Mutations in a minibinder against a CENP-V/GFA domain-containing protein

The target is a CENP-V/GFA domain-containing protein from Alphaproteobacteria.

Target sequence: MAAETTAQHSQTGGCYCGKVRYAITERPLVKGQCHCRACQYMAGGAPQYFLLVPPTGFAWTRGRPASYQRQDVPNSVTRQFCPECGTQLVTRRQDNPAIVVKVGTLDDASRFSPRVAICHAQAQPFHHVPDGVPIFDDLPPG

Starting binder: NKRKEKDELLEMLKEVMDKDFTEEEKIERLIKIMRRAKPFMSKEQYEKLMKALKKEDYDIAFILLALIIFGFFR

Here is the predicted structure of the unmutated complex.
């Protein structure tokens, strides 16, 4: 019996309805959780659990996301989401090569373990940070 | 320009992450990246990063560098 070899850091994901999908093929730079208010709005009040991914390690594999960018804020982030079901999938910004992938959209998120909590000054009392995970009140700007 | 500099810093960080370096080699490379990335960080961020590197905690130093250079969650 021949075993198929997959990429060591390969992960797949997509939106709730299945119409927009992606693949991650490189090791994430960061696995974390962000407590900022913008992330809370996008994550239904929870911190945003995220992977920071090099652009060469990310590809859309089915469908095309819609985009949203706040026009009342200079150089705001672009949020990509499924136009059919609304699932928030990734965040990117033109002046920055990295891609922020939302952990809730992974096909298998069970192995996710955050290594850092950021923007914690904005955290709600009900947010949780796992024991041993370093906490930062802000970060970044870049 | 800022995007081009970040592209180059990204390649340097990926090398640290992907290659089978010793801890000493990782720290040396992170210091090089930190010095080059100084325009993207505050004094406080630089000091936190230096503290992590002096303790030879390369995991924390790597995370801080990646977030400072490439983070955009606001």
């Amino acid at each position: 019996m021949a075993a198929e070899t997959t990429a060591q850091h390969s992960q797949t994901g997509g939106c709730y309805c299945g119409k927009v999908r992606y693949a991650i093929t490189e090791r994430p730079l960061v696995k974390g959780q962000c407590h900022c208010r913008a992330c809370q709005y996008m994550a239904g009040g929870a911190p945003q659990y995220f992977l920071l991914v090099p652009p060469t390690g990310f590809a859309w594999t089915r469908g095309r996301p819609a985009s949203y960018q706040r026009q009342d804020v200079p150089n705001s982030v672009t949020r990509q989401f499924c136009p059919e079901c609304g699932t928030q999938l990734v965040t990117r910004r033109q002046d920055n090569p990295a891609i922020v992938v939302k952990v809730g959209t992974l096909d298998d998120a069970s192995r996710f373990s955050p290594r850092v909590a950021i923007c914690h000054a904005q955290a709600q009392p009900f947010h949780h940070v796992p024991d041993g995970v370093p906490i930062f009140d802000d970060l970044p700007p870049g | 320009n800022k995007r081009k500099e970040k592209d180059e810093l990204l390649e340097m960080l990926k090398e640290v992450m992907d290659k089978d370096f010793t801890e000493e080699e990782k720290i040396e490379r992170l210091i090089k990246i930190m010095r080059r990335a100084k325009p993207f960080m505050s004094k406080e961020q630089y000091e936190k990063l230096m503290k992590a590197l002096k303790k030879e905690d390369y995991d924390i130093a790597f995370i801080l560098l990646a977030l400072i250079i490439f983070g955009f969650f606001r």

Every structure and binding outcome here comes from a prediction, not a measurement.

Step 1 mutates the starting binder, the first reference: leucine 67 to aspartate, isoleucine 68 to leucine and phenylalanine 72 to tyrosine. What these mutations do is sharply reduce predicted binding, and they are dropped. No reliable pose emerges. Binder Leu67 had rested against the target's Val30, Phe50, Val116 and Ile118, so a charge in this greasy patch is the likeliest cause, though it is not tested alone.

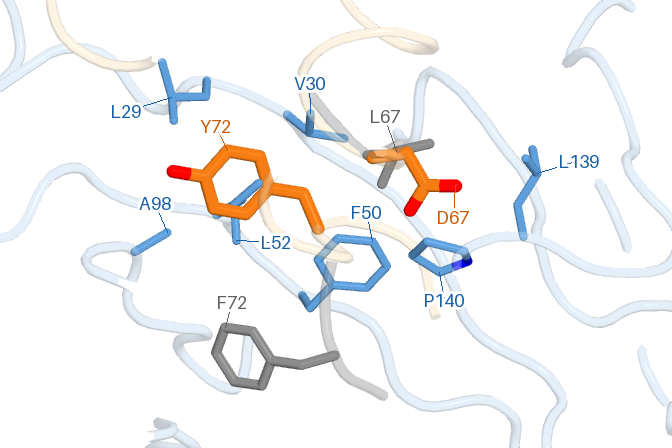
Phenylalanine 72 to tyrosine and leucine 67 to aspartate, overlaid on the reference pose, with old side chains gray, new ones orange and target residues, including Val30 and Phe50, blue. In every panel, a dashed line is a polar contact in that particular model; the discussion ignores those that don't recur across predictions.

Step 2 changes leucine 10 to serine and isoleucine 60 to valine. Owing to this pair, the modelled complex weakens, and the reference stands. Binder Leu10 had covered the target's Leu29, Pro55 and Pro97, and Ile60 the target's Pro134. Both smaller replacements only graze the surface, which suggests a loss of useful hydrophobic packing.

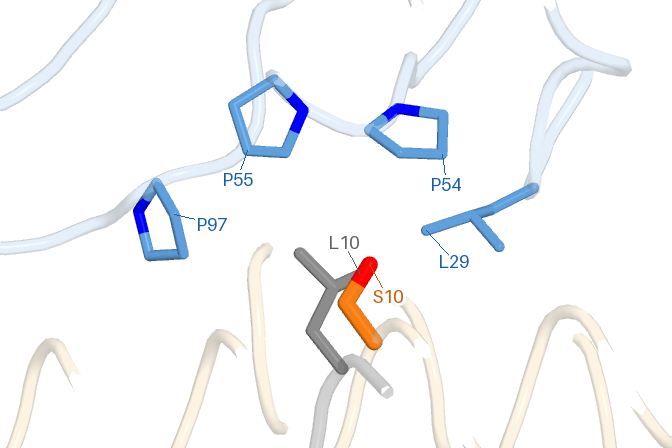
Leucine 10 to serine, beside target Leu29, Pro54, Pro55 and Pro97.

When introduced in step 3, lysine 6 to asparagine and glutamine 45 to isoleucine severely impair predicted binding. Neither is kept. Binder Asn6 sheds a positive charge near target Arg93 and hydrogen-bonds to the backbone of target Asp95, while position 45 moves from target Leu139 to Pro141. These contacts do not explain the loss.

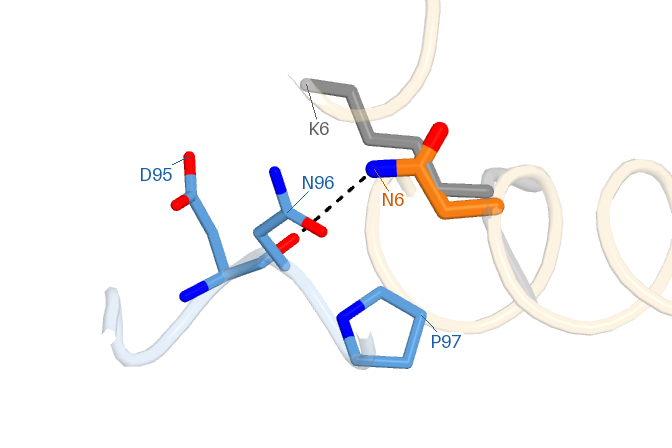
Lysine 6 to asparagine, beside target Asp95, Asn96 and Pro97.

Step 4 changes phenylalanine 70 to tyrosine and phenylalanine 72 to histidine. In a word, the prediction is neutral, so the reference stays. Binder Tyr70 retains the backbone hydrogen bond to target Asn96 and adds contact with target Leu52. Binder His72 keeps most of phenylalanine's neighbours and hydrogen-bonds to target Thr91. Both sites appear to accept a more polar ring.

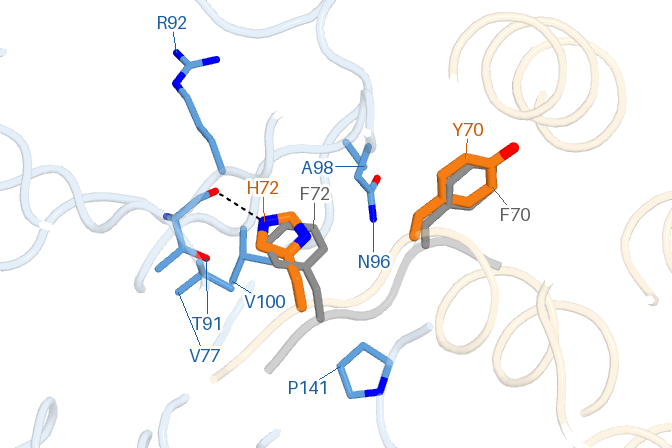
Phenylalanine 72 to histidine and phenylalanine 70 to tyrosine, near target Val77, Thr91 and Asn96.

Introduced in step 5, isoleucine 63 to valine, leucine 64 to isoleucine and leucine 67 to phenylalanine give a badly compromised predicted affinity and are discarded. Binder position 63 still meets target Val116, but 64 loses target Leu139. Binder Phe67 reaches the target's Pro140 while giving up Val30, Phe50 and Val116. All three remain hydrophobic, so shape probably matters too.

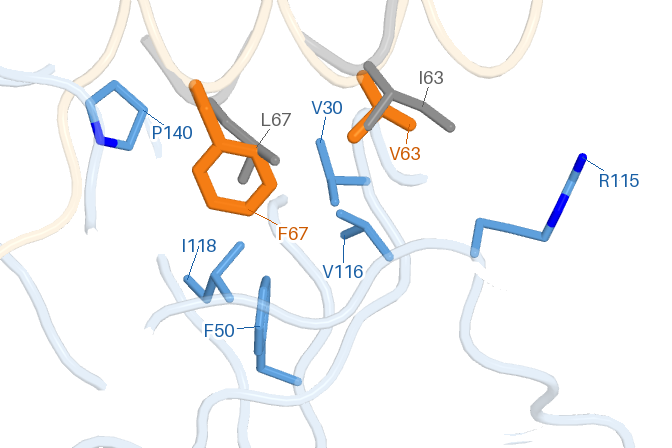
Leucine 67 to phenylalanine and isoleucine 63 to valine, near target Val30, Val116 and Ile118.

In step 6, following lysine 6 to glutamate and phenylalanine 70 to leucine, the complex is predicted to be far less stable, and the reference holds. Both original residues lay against target Pro97. Glutamate might seem suited to the nearby target Arg93, but there is no dependable pose, and the cause is unresolved.

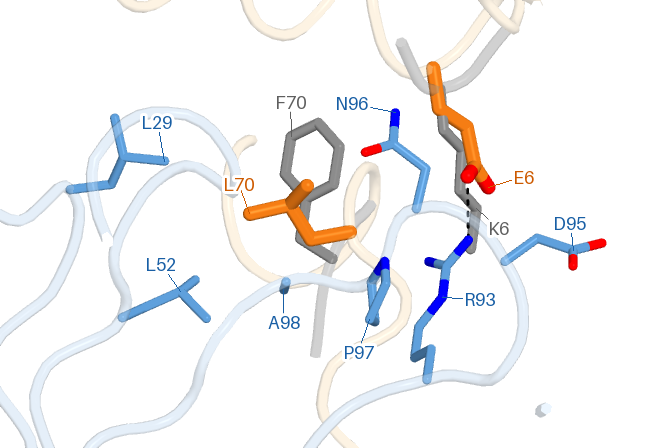
Phenylalanine 70 to leucine and lysine 6 to glutamate, near target Arg93, Asp95 and Pro97.

Step 7 changes leucine 67 to lysine and phenylalanine 70 to arginine. Their basic effect is a steep cut in predicted binding, and both are dropped. The binder cannot be placed with confidence. Plausibly, the charges find no partners in the nonpolar sites these positions had filled, around target Val30 and Pro97 respectively.

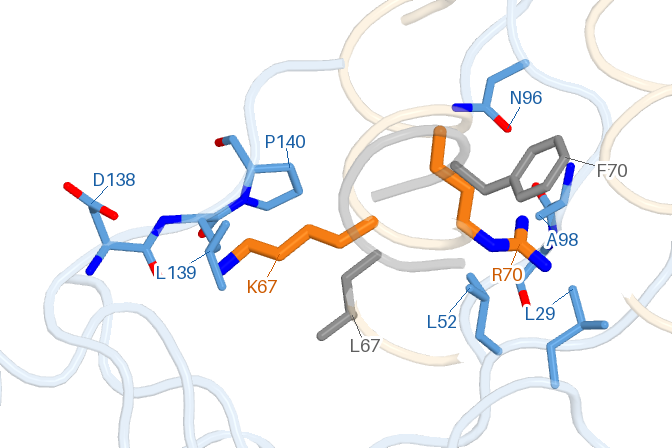
Leucine 67 to lysine and phenylalanine 70 to arginine, overlaid on the reference pose near target Leu52, Ala98 and Leu139.

In step 8, owing to leucine 64 to lysine and phenylalanine 70 to isoleucine, the modelled complex weakens greatly, leaving the reference unchanged. Again no trustworthy pose appears. Binder Leu64 had leaned on the target's Phe136 and Leu139, likely poor company for a charge, though the branched isoleucine may also contribute.

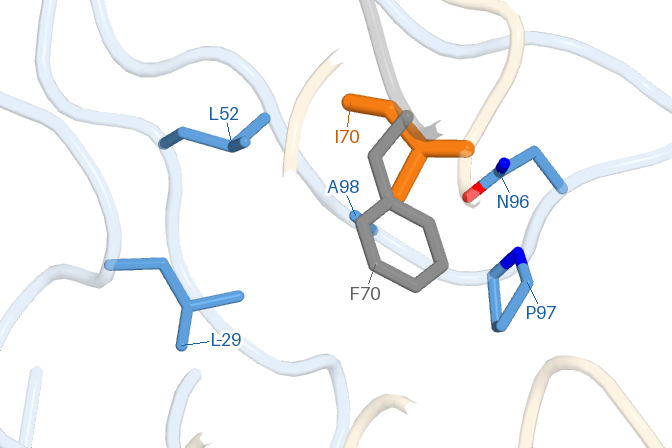
Phenylalanine 70 to isoleucine, near target Leu52, Pro97 and Ala98.

When introduced in step 9, alanine 66 to valine, phenylalanine 70 to leucine and arginine 74 to glutamine improve predicted binding. This variant becomes the reference. Binder Val66 nestles against the target's Leu29, Val30 and Leu52, which alanine scarcely reached. Binder Leu70 keeps the backbone hydrogen bond to target Asn96, and Gln74, like the arginine, touches the target only lightly. Better hydrophobic filling at 66 is a reasonable explanation, but no mutation can be credited alone.

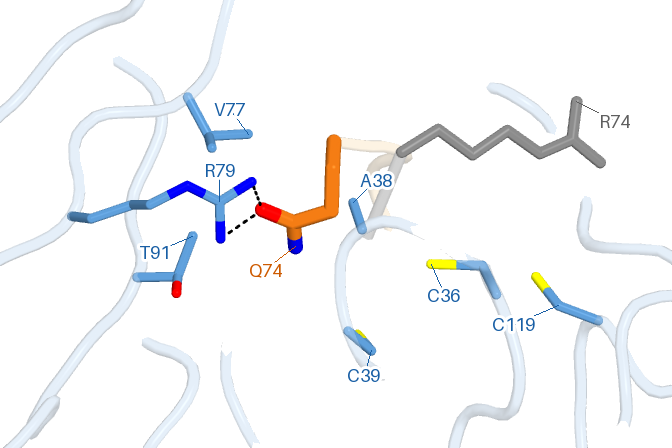
Arginine 74 to glutamine, near target Cys36, Val77 and Arg79.

Step 10 changes glutamine 45 to glutamate and valine 66 to tryptophan. Summed up briefly, predicted binding is much worse, and neither is kept. No credible pose is found. Tryptophan is probably too bulky for valine's niche among target Leu29, Val30 and Leu52, although a new charge near target Pro140 could also matter.

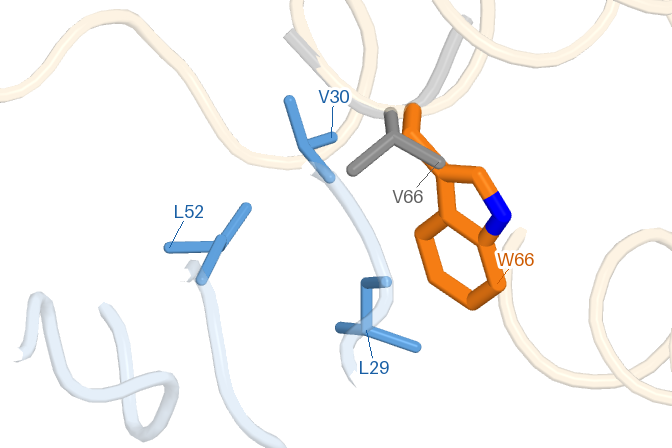
Valine 66 to tryptophan, beside target Leu29, Val30 and Leu52.

Introduced in step 11, lysine 6 to arginine and isoleucine 68 to valine give a much lower expected affinity, so the reference stays. Binder Lys6 had contacted target Pro97 and Gly142, and Ile68 target Pro140. Neither replacement holds a lasting contact, and binder Leu10 lets go of target Pro54 and Pro55, suggesting a wider loosening.

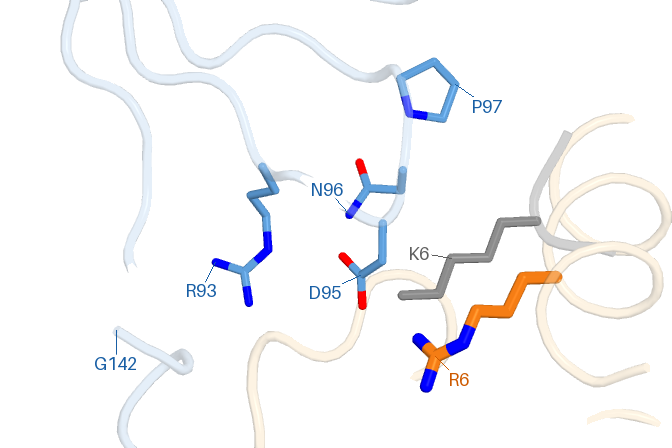
Lysine 6 to arginine, near target Arg93, Asp95, Pro97 and Gly142.

In step 12, following glutamine 45 to arginine and phenylalanine 72 to leucine, the modelled complex is about equally stable. The pair is not carried forward. Binder Arg45 trades the target's Pro140 for Leu139 and a hydrogen bond to the Pro141 backbone. Binder Leu72 keeps all of phenylalanine's partners, including target Val77, Thr91 and Val100, so a ring seems unnecessary there.

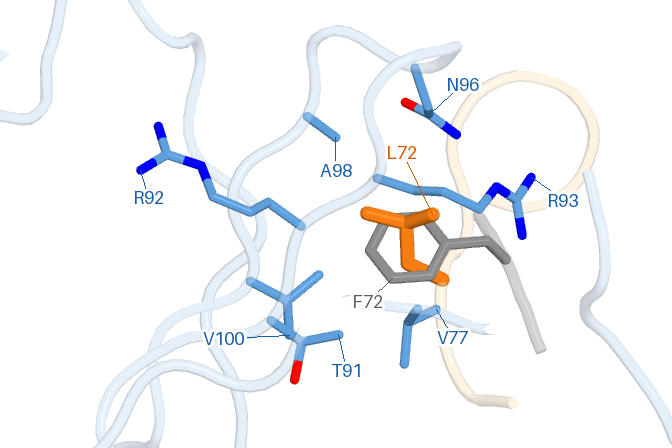
Phenylalanine 72 to leucine, near target Val77, Thr91 and Val100.

Step 13 changes isoleucine 69 to tyrosine and phenylalanine 73 to tyrosine. What they do is greatly reduce predicted binding, and both are rejected. Binder position 69 goes from glancing contact to nothing persistent. Position 73 leaves the target's Cys119, Leu139, Pro140 and Pro141 for Val77, Thr91 and Arg93, previously the site of binder Phe72. The added hydroxyl may rearrange the binder's tail, though Tyr69 could share the blame.

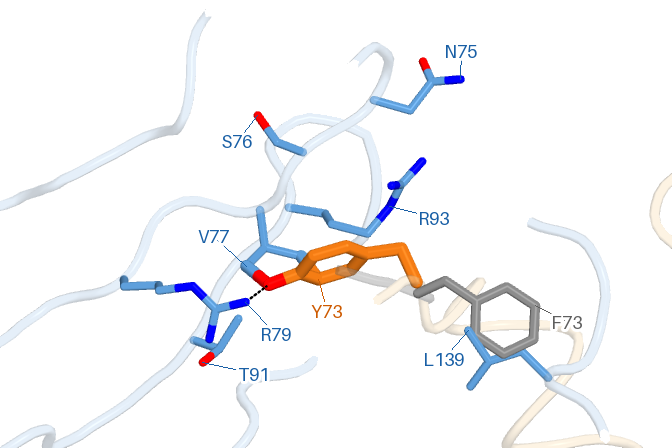
Phenylalanine 73 to tyrosine, near target Val77, Thr91 and Arg93.

Step 14 changes leucine 70 to methionine, glycine 71 to serine and glutamine 74 to lysine. Owing to these mutations, the predicted complex weakens drastically, and the reference stands. The pose moves: binder positions 70 and 71 lose their backbone hydrogen bonds to target Asn96, which pairs with binder Lys74 instead, and binder Arg3 loses its hold on that target loop. Glycine may permit a turn that serine disfavors.

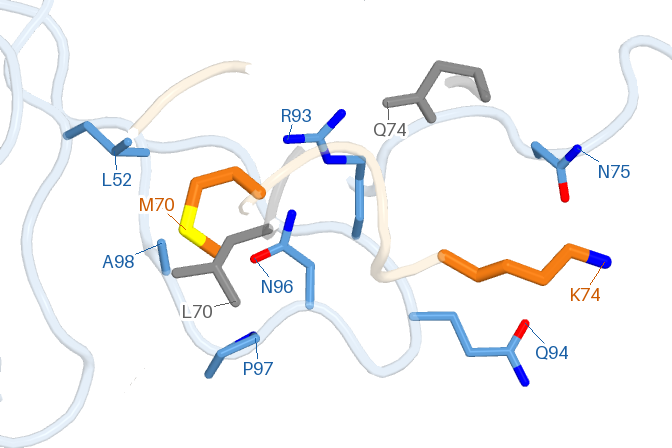
Glutamine 74 to lysine and leucine 70 to methionine, near target Asn96 and Ala98, with the reference binder overlaid on the variant's pose.

When introduced in step 15, arginine 3 to tyrosine and phenylalanine 72 to aspartate have little effect on predicted binding and are not kept. Binder Tyr3 loses arginine's hydrogen bond to the backbone of target Gln94 but lies along the same loop. Binder Asp72 merely brushes the target. Phenylalanine's broad contact may therefore be worth less than it appears, unless the tyrosine compensates.

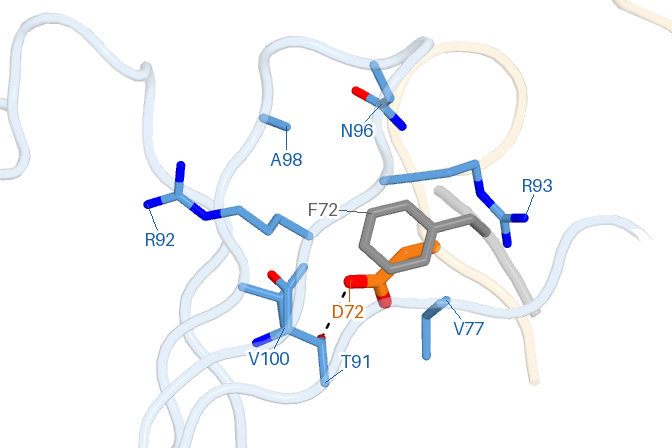
Phenylalanine 72 to aspartate, near target Val77, Arg93 and Asn96.

Step 16 changes lysine 6 to arginine and aspartate 7 to methionine. In a word, predicted binding is better, and the variant becomes the reference. Though still near target Arg93, binder Arg6 forms a salt bridge with target Asp95 and hydrogen-bonds to its backbone. Binder Met7 rests on target Pro55 and Pro97, where aspartate only skimmed the latter. Since Arg6 had no stable contact in step 11, any benefit from it seems to depend on its surroundings, perhaps on Met7 or on retaining Ile68.

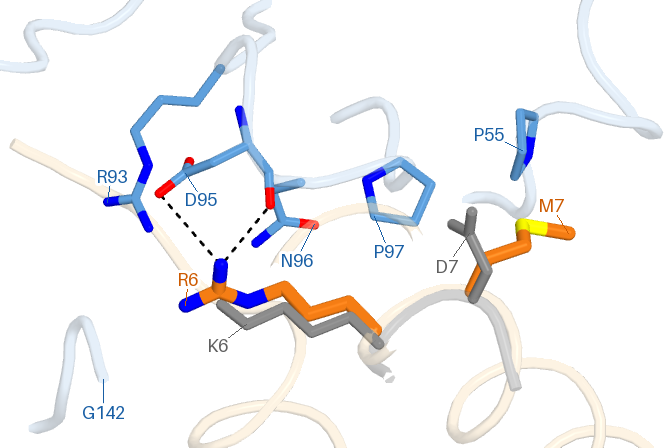
Lysine 6 to arginine and aspartate 7 to methionine, near target Pro55, Asp95 and Pro97.

The best predicted design overall combines the mutations of steps 9 and 16: NKRKERMELLEMLKEVMDKDFTEEEKIERLIKIMRRAKPFMSKEQYEKLMKALKKEDYDIAFILLVLIILGFFQ

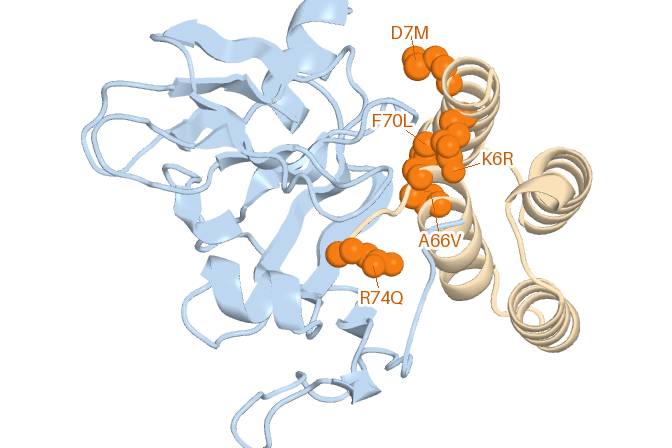
The whole final complex, with the target pale blue, the binder pale orange and side chains that differ from the start as orange spheres.

The predictions favor a binder whose fourth helix presents medium-sized hydrophobic side chains: Val66 against target Leu29, Val30 and Leu52, Leu67 against target Val30 and Val116, Leu64 against target Phe136 and Leu139, and Ile68 against target Pro140. On the first helix they favor nonpolar Met7 and Leu10 over the target's prolines and, in that setting, Arg6 reaching target Asp95. Binder position 70 accepts leucine, phenylalanine or tyrosine, with its backbone bonded to target Asn96. In the binder's tail, position 72 is permissive, while Gly71 and Phe73 seem best retained.

Because mutations always come in groups, these individual preferences are inferences. On that footing, the predictions disfavor charges at binder positions 64, 67 and 70, large rings at 66 and 67, and smaller side chains at 10, 60 and 68.